The starting design was an antibody Fv directed at a thioredoxin family protein from a Flavobacteriales bacterium, and it sat with both variable domains against the target.

Target sequence: MFTKKNYISLFIIFLLSYNSYSQKEGWLTGFPDVFEKSIKENKPIMANFTGSDWCGWCIRLDKAVFQTEEFKKWAKENVILLELDFPRRKKLEPNLEATNNELQNIFQVRGFPTVWIFSVTKTEDDKFSINANLSNPFQKMGYMGSAKDFISKADYIIEKMNEIY

Starting design: VH: EVQLVESGGGLVKPGGSLKLSCAASGFTTSTYYLSWVRQSPEKRLEWVAEVDPDGDNKYYPDTLTGRFTISRDNAKNTLYLEMTSLRSEDTAMYYCASNEGSIEYWGQGTLVTVSA VL: DIVMTQSPSSLAVSVGEKVTMSCRSSQSLYYTRSKLDRLAWFQQKPGQSPKMLIYWASNRYSGVPDRFTGSGSGTDFTLTISSVQAEDLAVYYCKQDLDPPTFGGGTKLEIK

Structure prediction before any mutation:
Amino acid sequence: MFTKKNYISLFIIFLLSYNSYSQKEGWLTGFPDVFEKSIKENKPIMANFTGSDWCGWCIRLDKAVFQTEEFKKWAKENVILLELDFPRRKKLEPNLEATNNELQNIFQVRGFPTVWIFSVTKTEDDKFSINANLSNPFQKMGYMGSAKDFISKADYIIEKMNEIY
Amino acid sequence: EVQLVESGGGLVKPGGSLKLSCAASGFTTSTYYLSWVRQSPEKRLEWVAEVDPDGDNKYYPDTLTGRFTISRDNAKNTLYLEMTSLRSEDTAMYYCASNEGSIEYWGQGTLVTVSA
Amino acid sequence: DIVMTQSPSSLAVSVGEKVTMSCRSSQSLYYTRSKLDRLAWFQQKPGQSPKMLIYWASNRYSGVPDRFTGSGSGTDFTLTISSVQAEDLAVYYCKQDLDPPTFGGGTKLEIK
């Protein structure tokens, strides 16, 4: 049974400044750089919506999965890692905060941690289209206490995305 | 003002089941976690379960996995704890609590007594 | 699990005295990304539920009087009440949430 793809068109104002945010252990911050890299390398984006200085389950996910060598090896070969941090003890650069808020609204993220795996397509107007199913969010993950289980779920999601998109 | 009101406690025999409820109100955001924490007759506090804002992710200590089920109904702003295979050591005051980085708000509790 | 140990188990003091109580964890509670210790203190008055006093080791929760001070880091934490008042009669609990939450056994404060 063939179903229609669900697309979200995202208008992104390109920032002309040299506001490159430092990469933390293989994670990018901000866009459009992450979208451009995803297209260039033909890899989906794994976006982690997190509260790095307050969210207990986010911290536990980081320790149990993202900091493991098993996950780091897998991620390097399979995804572009995007961190979407919502801290409470520090302020982000205004442009980074705005882009994080925009993606939070687009993906309707209410709880942390929330992980989305999605792909992007560049449109003719130099804009991006996001391949994500918001009504049946099979591309969404939450906390898992095992890198093996997290990777297995992520692999399943990516395989299903390749069948649909 | 945040308010958490538990109900459903009572006396139950070992091996029995009970479902607790917690009515939640007064939150200014939709991103709060909800938890159950129990206090034994010896006044020991133990985290029992937690559920994320969407209700999708549920967390338990290993010692309680399989016996207790947390859920939330966001349309009713209500948290539930379904307890099965109850034992005398489950006798406690059960508190509903909210968590946005730490356990900040607590209800007044509902007493569960497991006794032959 | 991270084991939380509180001492003393109880103490009695007069109004106006300074009180210090200890909480120790079996592992460091420090999280390097946030540079915060994941330690909280709670007050439970007779017949009431616990209420937050201190979060992240040293931050007073809204409405908590200045006489309450949290300090320490890593594995060793202290709650200090600089001048005890009659209404401070309670059991005080520490809690970690670096890992899934665990609580200390409590310190009961009595007023002479």

Every structure and every effect on binding described here came from computational prediction, and none was measured. Residues are numbered sequentially along each chain, not by an antibody numbering scheme.

Heavy-chain Tyr33, Trp47, Glu50 and Tyr59 gathered around target Trp57, together with light-chain Pro100. Nearby, heavy-chain Asp54 and Asp56 in CDR-H2 paired with target Lys140, and Asp54 also reached target Arg110. CDR-L3 lay along the target helix bearing Arg60 and Lys63, while CDR-L1 met target Asp53, Ile59, Asp62 and Glu83. CDR-H3 and CDR-L2 contacted the target loop carrying Arg88 and Arg89. Each trial was made on, and compared with, the best design up to that point, called the parent sequence.

Trial 1 combined light-chain p.Leu98Phe, p.Asp99His and p.Pro100Gln, and predicted binding was essentially unchanged. In CDR-L3, Leu98 had only grazed the target helix, whereas Phe98 rested against target Ile59 and Lys63 and hydrogen-bonded to the lysine through its backbone. His99 kept the backbone bond to target Arg60 but replaced the salt bridge to Lys63 with a hydrogen bond. Gln100 gave up the proline's packing against target Trp57 and Arg60. Gains and losses may have cancelled, and the starting design remained the parent sequence.

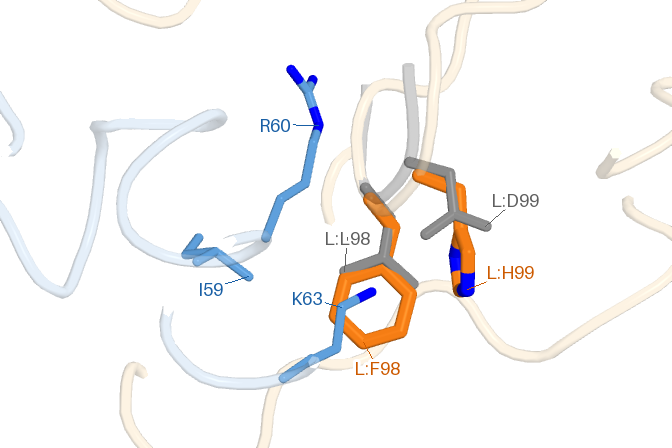
Light-chain p.Leu98Phe and p.Asp99His, with old side chains in gray, new ones in orange, and target Ile59, Arg60 and Lys63 in blue. These views use one predicted model apiece and draw its polar contacts as dashes; the discussion ignores those that don't recur across predictions.

Trial 2 introduced light-chain p.Tyr31Ile, p.Arg33Ile and p.Asp97Asn, and came out far behind in the prediction. In CDR-L1, Tyr31 had covered target Ile59 and hydrogen-bonded to Asp62, while Arg33 had formed a salt bridge with target Glu83. The backbone of light-chain Asp97 had bonded to target Arg60. The variant could not be placed reliably on the target, so its contacts were unknown. Isoleucine offers no polar group to those acidic residues, a plausible cause, although no substitution was tested alone. None was kept.

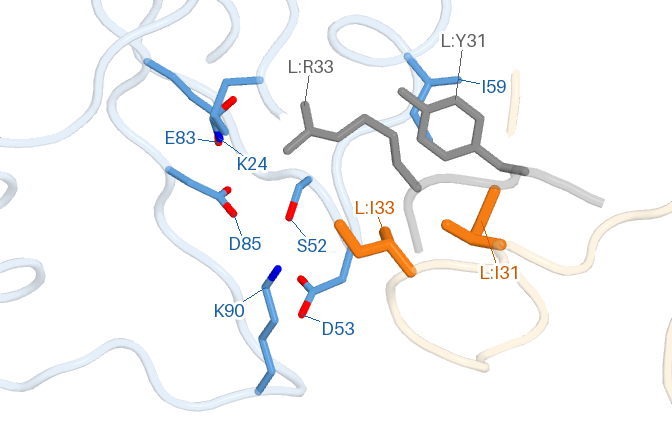
Light-chain p.Arg33Ile and p.Tyr31Ile with target Lys24, Ser52, Ile59 and Glu83.

Trial 3 made heavy-chain p.Asp52Gln, p.Asp54Thr and p.Asn57Gln in CDR-H2, which together were predicted to boost binding. Asp52 had lacked a stable contact, but Gln52 lay against target Gly111 and hydrogen-bonded to the backbone of Phe112. Asn57 had hardly reached the target, whereas Gln57 covered target Gly142 and bonded to the backbones of Pro113 and Tyr143. Thr54 still touched target Arg110, though the salt bridges from heavy-chain positions 54 and 56 disappeared. Glutamine's extra length probably brought its amide within reach of exposed main chain, outweighing the lost charge pairs. All three substitutions entered the parent sequence.

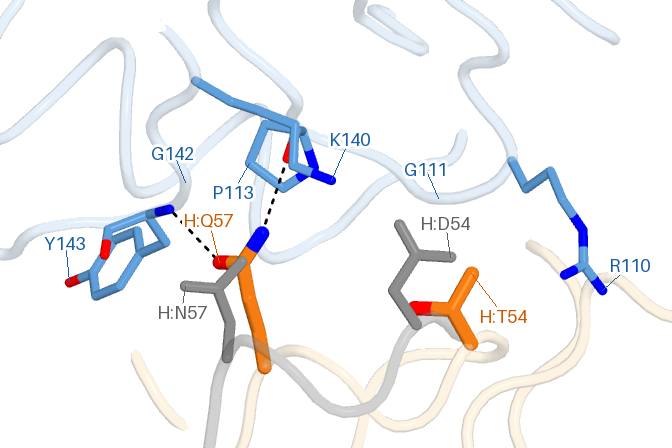
Heavy-chain p.Asp54Thr and p.Asn57Gln with target Arg110, Pro113, Lys140, Gly142 and Tyr143.

Trial 4 tested heavy-chain p.Pro53Gln alone, and predicted affinity was higher. In the parent sequence, this CDR-H2 proline no longer held any steady contact. Gln53 settled against target Gly111 and hydrogen-bonded to the backbone of Phe112, and neighbouring heavy-chain Gln52 gained a bond to the backbone of target Pro113. Glycine leaves the surrounding main chain accessible, which likely suited a side chain able to donate and accept hydrogen bonds. Removing the proline may also have let the loop adjust. The substitution was carried forward.

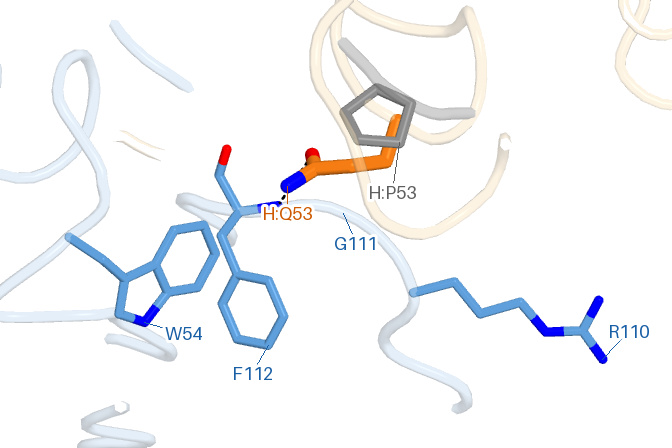
Heavy-chain p.Pro53Gln beside target Trp54, Arg110, Gly111 and Phe112.

Trial 5 paired heavy-chain p.Glu100Asn with light-chain p.Arg38Tyr and left predicted binding about the same. In CDR-H3, Asn100 packed against and hydrogen-bonded to target Arg88, which Glu100 had only brushed in the parent sequence. In CDR-L1, Tyr38 preserved the contact with target Ile59 while removing a positive charge near target Arg60. Both changes looked helpful locally, so the contacts did not explain the lack of gain. The pair was set aside.

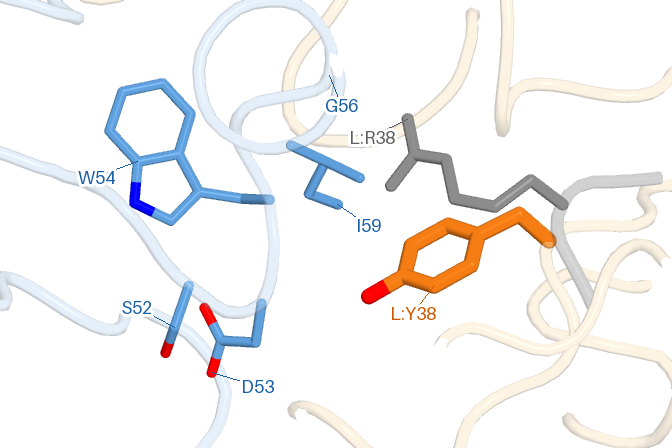
Light-chain p.Arg38Tyr with target Asp53, Trp54, Gly56 and Ile59.

Trial 6, heavy-chain p.Glu50Ile, was predicted to diminish binding sharply. Glu50, at the base of CDR-H2, had hydrogen-bonded to target Trp57, and the variant gave no trustworthy model of the complex. A carboxylate can accept a hydrogen bond from the indole NH and isoleucine cannot, which suggested that this tryptophan needed a polar partner as well as hydrophobic neighbours. The parent sequence kept its glutamate.

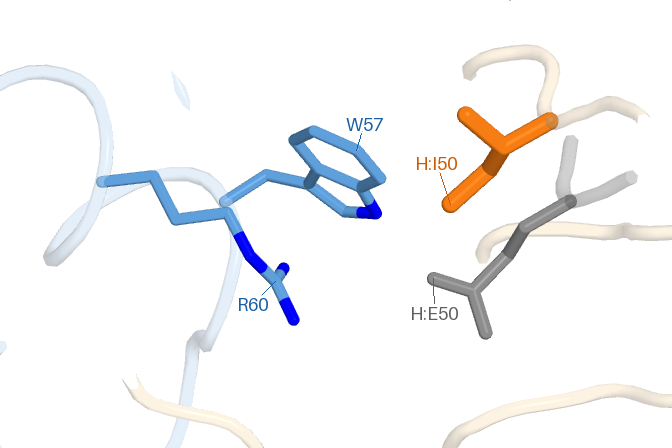
Heavy-chain p.Glu50Ile beside target Trp57 and Arg60.

Trial 7 made heavy-chain p.Tyr59Asp, and predicted affinity was much lower. The CDR-H2 tyrosine had leaned on both target Trp57 and Tyr143. Asp59 still touched Trp57 and formed a salt bridge with target Arg60, as did heavy-chain Glu50. However, the Tyr143 contact vanished, and heavy-chain Trp47 came away from target Trp57. The new charge pairs were apparently poor compensation for a ring that spanned the target's aromatic residues, and the substitution was dropped.

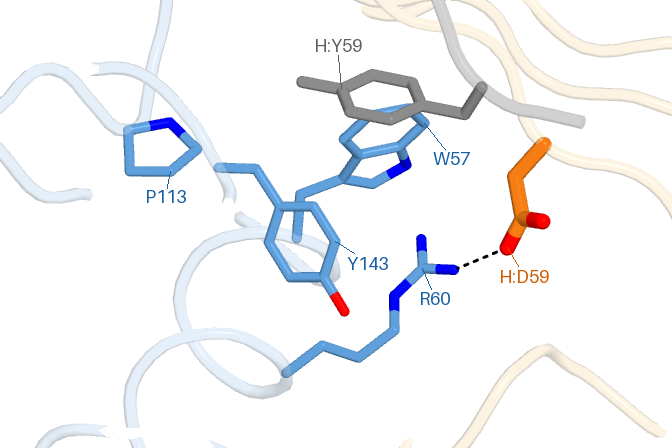
Heavy-chain p.Tyr59Asp with target Trp57, Arg60, Pro113 and Tyr143.

Trial 8 brought together heavy-chain p.Asp56Glu and light-chain p.Arg38Tyr and p.Pro100Asp, and predicted binding was reduced. Heavy-chain Glu56 formed a salt bridge with target Lys140, which the shorter aspartate had scarcely reached. Light-chain Tyr38 stayed on target Ile59 and bonded to the backbone of Asp53. Light-chain Asp100, however, only skimmed target Trp57 and Arg60, where proline had fitted closely. Heavy-chain Gln52 also lost its bond to target Phe112, and light-chain Asp99 its salt bridge to target Lys63. Losing the proline's packing was a plausible but unisolated cause, and the parent sequence stood.

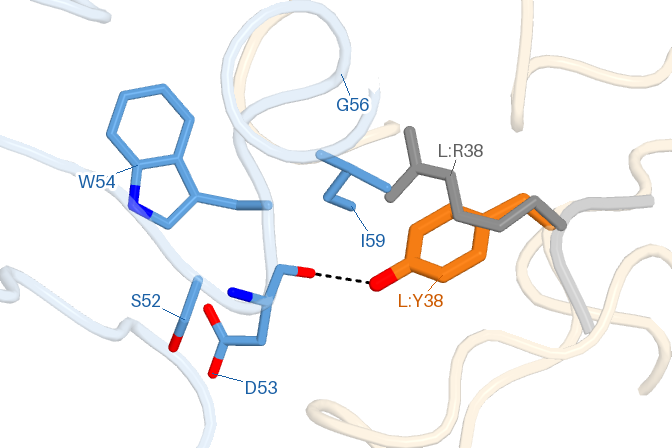
Light-chain p.Arg38Tyr near target Ser52, Asp53, Trp54 and Ile59.

Trial 9 combined heavy-chain p.Thr54Asp and p.Glu100Asn and came out ahead in the prediction. Position 54 returned to its original aspartate, which lay against target Arg110 as threonine had. Asn100 turned a marginal contact with target Arg88 into a hydrogen bond made through its own backbone. That bond may have helped, as may a negative charge beside Arg110, although the original salt bridge there did not return. The asparagine had brought no net gain with a different partner in trial 5, and credit could not be divided here. Both substitutions joined the parent sequence.

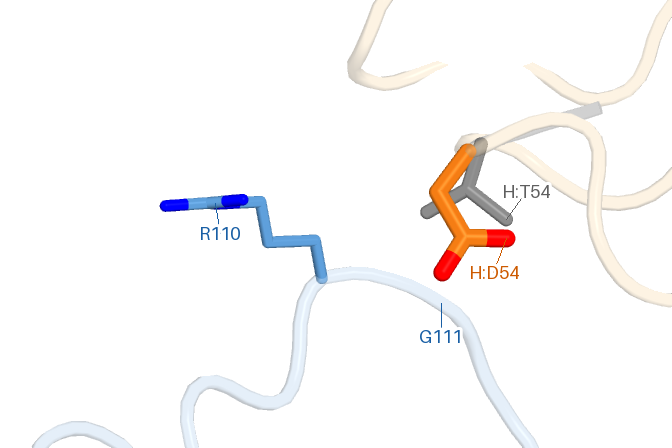
Heavy-chain p.Thr54Asp beside target Arg110 and Gly111.

Trial 10 introduced heavy-chain p.Asp56Tyr with light-chain p.Arg33Tyr and p.Asp99Tyr, and predicted affinity stayed roughly level. Heavy-chain Asp56, again paired with target Lys140 in this parent sequence, gave way to a tyrosine that lay along the lysine and bonded to its backbone. Light-chain Tyr33 lost the arginine's salt bridges to target Glu83 and Asp85, but removed a positive charge near Lys24 and Lys90 and bonded to Gln67. Light-chain Tyr99 exchanged the salt bridge to target Lys63 for packing. The new contacts seemed to balance the lost charge pairs, and the substitutions were not adopted.

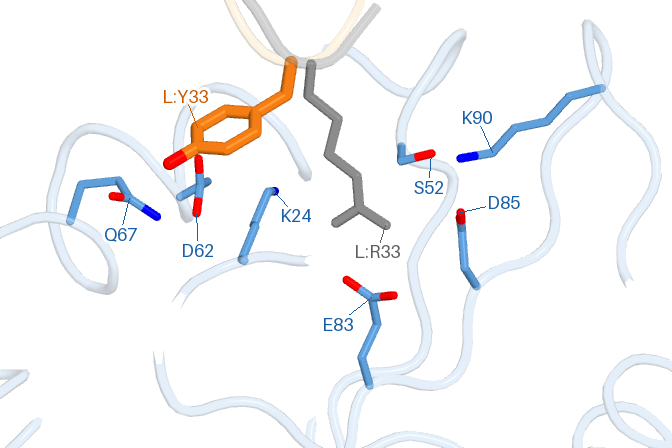
Light-chain p.Arg33Tyr with target Lys24, Gln67, Glu83, Asp85 and Lys90.

Trial 11 tested light-chain p.Pro101Asn, giving a design expected to be a weaker binder. Neither residue made more than glancing contact with target Arg60. Around this position, though, a backbone bond to Arg60 shifted from light-chain Asp99 to Pro100, and heavy-chain Asn100 lost its bond to target Arg88. The proline probably contributed indirectly, by holding CDR-L3 in shape, and it stayed in the parent sequence.

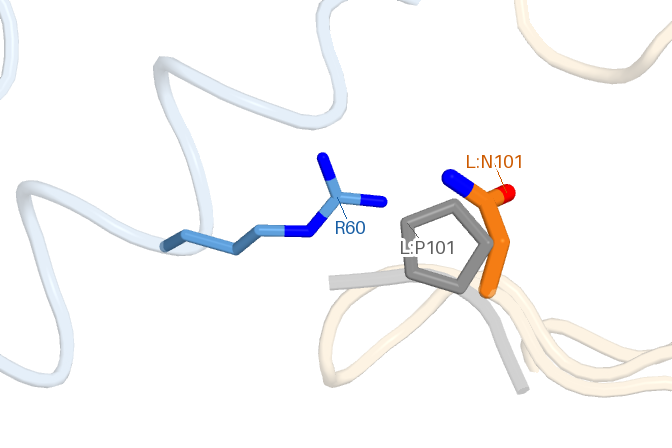
Light-chain p.Pro101Asn near target Arg60.

Trial 12 made heavy-chain p.Gln57Leu and p.Tyr59Phe with light-chain p.Pro101Ser, and predicted binding was greatly reduced. Heavy-chain Leu57 kept the glutamine's contact with target Gly142 and added Tyr143, while Phe59 met target Trp57 and Tyr143 just as tyrosine had. Light-chain Ser101 lost the proline's faint contact with target Arg60. These small differences did not account for so large a fall. The loss of polar groups in CDR-H2 or of rigidity in CDR-L3 might have contributed. All three substitutions were discarded.

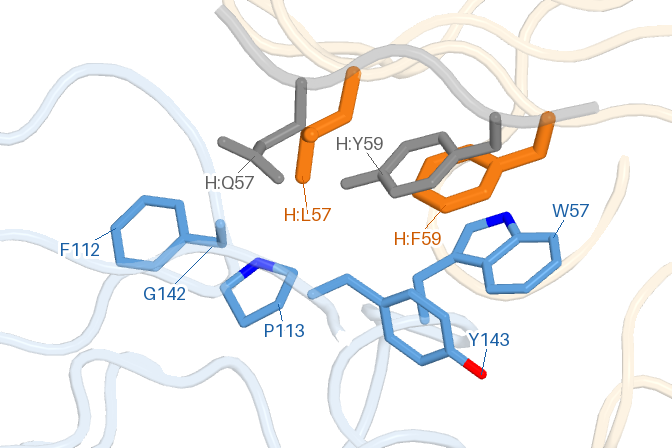
Heavy-chain p.Tyr59Phe and p.Gln57Leu with target Trp57, Pro113, Gly142 and Tyr143.

Trial 13 combined heavy-chain p.Gln52Asp, p.Gln57Asn and p.Asn100Phe, and the result was expected to be a far weaker binder. The first two restored starting residues. Asp52 lost the packing against target Gly111 and Phe112 and the bonds to the Phe112 and Pro113 backbone, and Asn57 drew back from target Gly142. Phe100 rested on target Arg88 without the earlier backbone bond. This echoed trial 3 in suggesting that glutamine's reach mattered, although the phenylalanine may have shared responsibility. The parent sequence was retained.

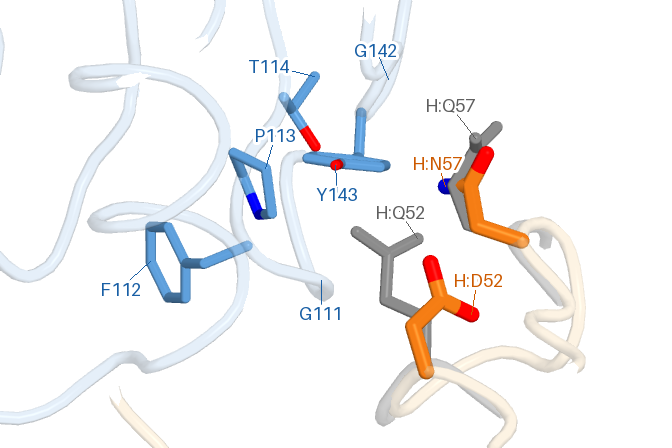
Heavy-chain p.Gln52Asp and p.Gln57Asn with target Gly111, Phe112, Pro113, Gly142 and Tyr143.

Trial 14 paired heavy-chain p.Ser102Tyr with light-chain p.Tyr31Arg and came out behind in the prediction. In CDR-H3, Tyr102 reached target Trp54, where serine had made no lasting contact. Light-chain Arg31 remained against target Ile59 and converted the hydrogen bond to Asp62 into a salt bridge, while light-chain Arg33 slipped off target Lys24. The contacts offered no clear explanation, though another positive charge may have been unwelcome in an already basic CDR-L1. Neither substitution was kept.

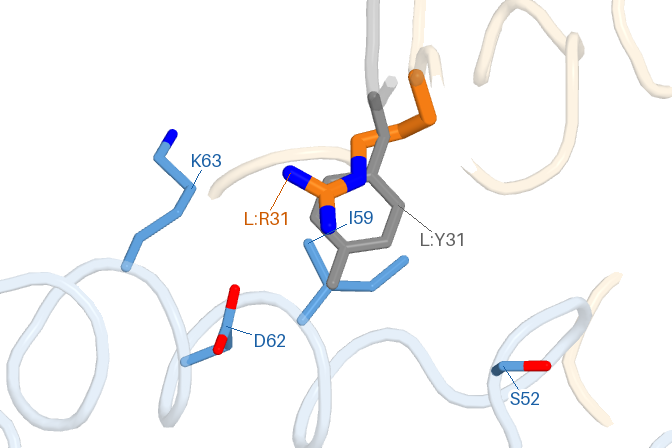
Light-chain p.Tyr31Arg beside target Ser52, Ile59, Asp62 and Lys63.

Trial 15 introduced light-chain p.Arg38Gly, p.Leu98Glu and p.Pro100Asp, which were predicted to diminish binding severely. Gly38 left no side chain to meet target Ile59, and Asp100 again lost most of the proline's contact with target Trp57 and Arg60. Glu98 formed a salt bridge with target Lys63, but light-chain Asp99 lost its own, and the backbone bond from position 98 to Arg60 disappeared. Light-chain Asp97 did gain a salt bridge to that arginine. As in trial 7, charge pairing seemed unable to replace close packing, and the parent sequence was left as it was.

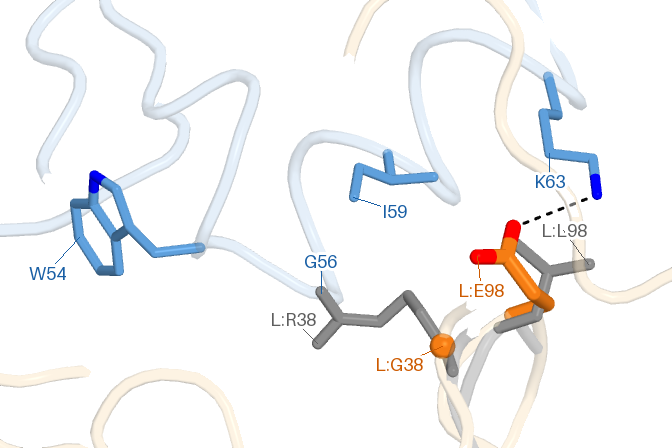
Light-chain p.Leu98Glu and p.Arg38Gly with target Trp54, Gly56, Ile59 and Lys63.

Trial 16 made heavy-chain p.Glu50Leu and p.Ser102Thr, and predicted affinity was far lower. Leu50 touched target Trp57 but could not supply the glutamate's hydrogen bond, and light-chain Asp97 and Leu98 lost their backbone bonds to target Arg60. Heavy-chain position 102 had no steady contact before or after. Given trial 6, the missing glutamate was the likelier cause. Both substitutions were rejected.

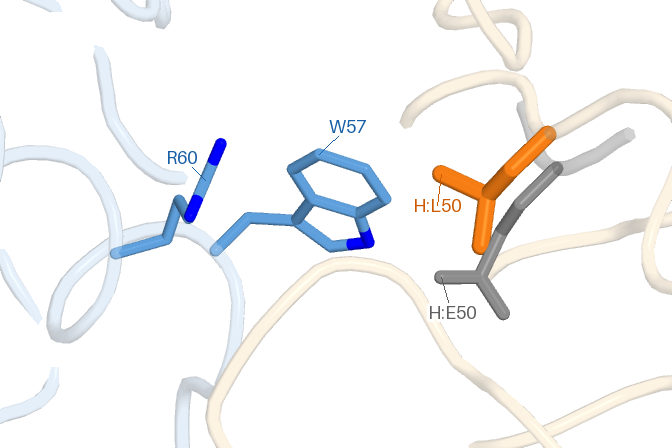
Heavy-chain p.Glu50Leu beside target Trp57 and Arg60.

The best design overall was the parent sequence established in trial 9. It differed from the start by heavy-chain p.Asp52Gln, p.Pro53Gln, p.Asn57Gln and p.Glu100Asn, with position 54 back at aspartate and the light chain unaltered. Its interface was modelled with confidence, and its predicted binding was greatly improved over the starting design.

Final design: VH: EVQLVESGGGLVKPGGSLKLSCAASGFTTSTYYLSWVRQSPEKRLEWVAEVQQDGDQKYYPDTLTGRFTISRDNAKNTLYLEMTSLRSEDTAMYYCASNNGSIEYWGQGTLVTVSA VL: DIVMTQSPSSLAVSVGEKVTMSCRSSQSLYYTRSKLDRLAWFQQKPGQSPKMLIYWASNRYSGVPDRFTGSGSGTDFTLTISSVQAEDLAVYYCKQDLDPPTFGGGTKLEIK

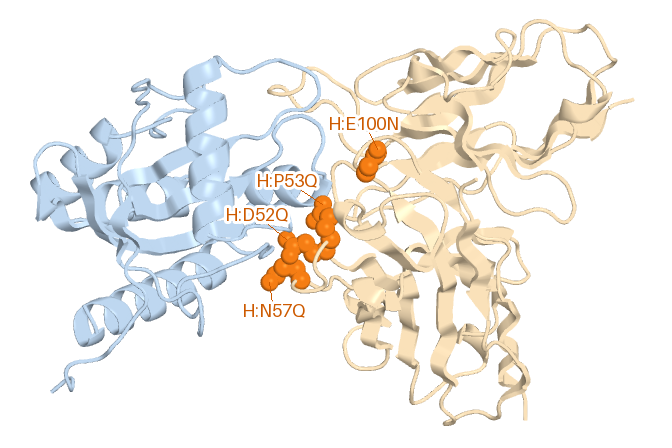
The whole final complex, with the target in pale blue, the binder in pale orange and side chains that differ from the start as orange spheres.

Taken together, the predictions favored a binder that enclosed target Trp57 and hydrogen-bonded to the main chain of target Phe112 and Pro113. Around the tryptophan, that meant a hydrogen-bond acceptor, glutamate, at heavy-chain position 50 and tyrosine at 59, alongside heavy-chain Tyr33 and Trp47, which were never varied. Against the target loops around Gly111 and Gly142, it meant long, neutral amides at heavy-chain positions 52, 53 and 57, with only Gln53 tested alone. Heavy-chain Asp54 and Asn100 were favored as a pair, facing target Arg110 and Arg88. In the light chain, the predictions favored keeping Pro101 and, on evidence from combined substitutions, Pro100, Tyr31 and a side chain at position 38 large enough to reach target Ile59.

The salt bridges from heavy-chain Asp56 and light-chain Arg33 and Asp99 appeared exchangeable when tyrosines supplied other contacts. The predictions argued against aliphatic residues at heavy-chain position 50, shortening the CDR-H2 glutamines, aspartate at light-chain position 100, and giving up packing on target Trp57 for new salt bridges to the basic residues nearby.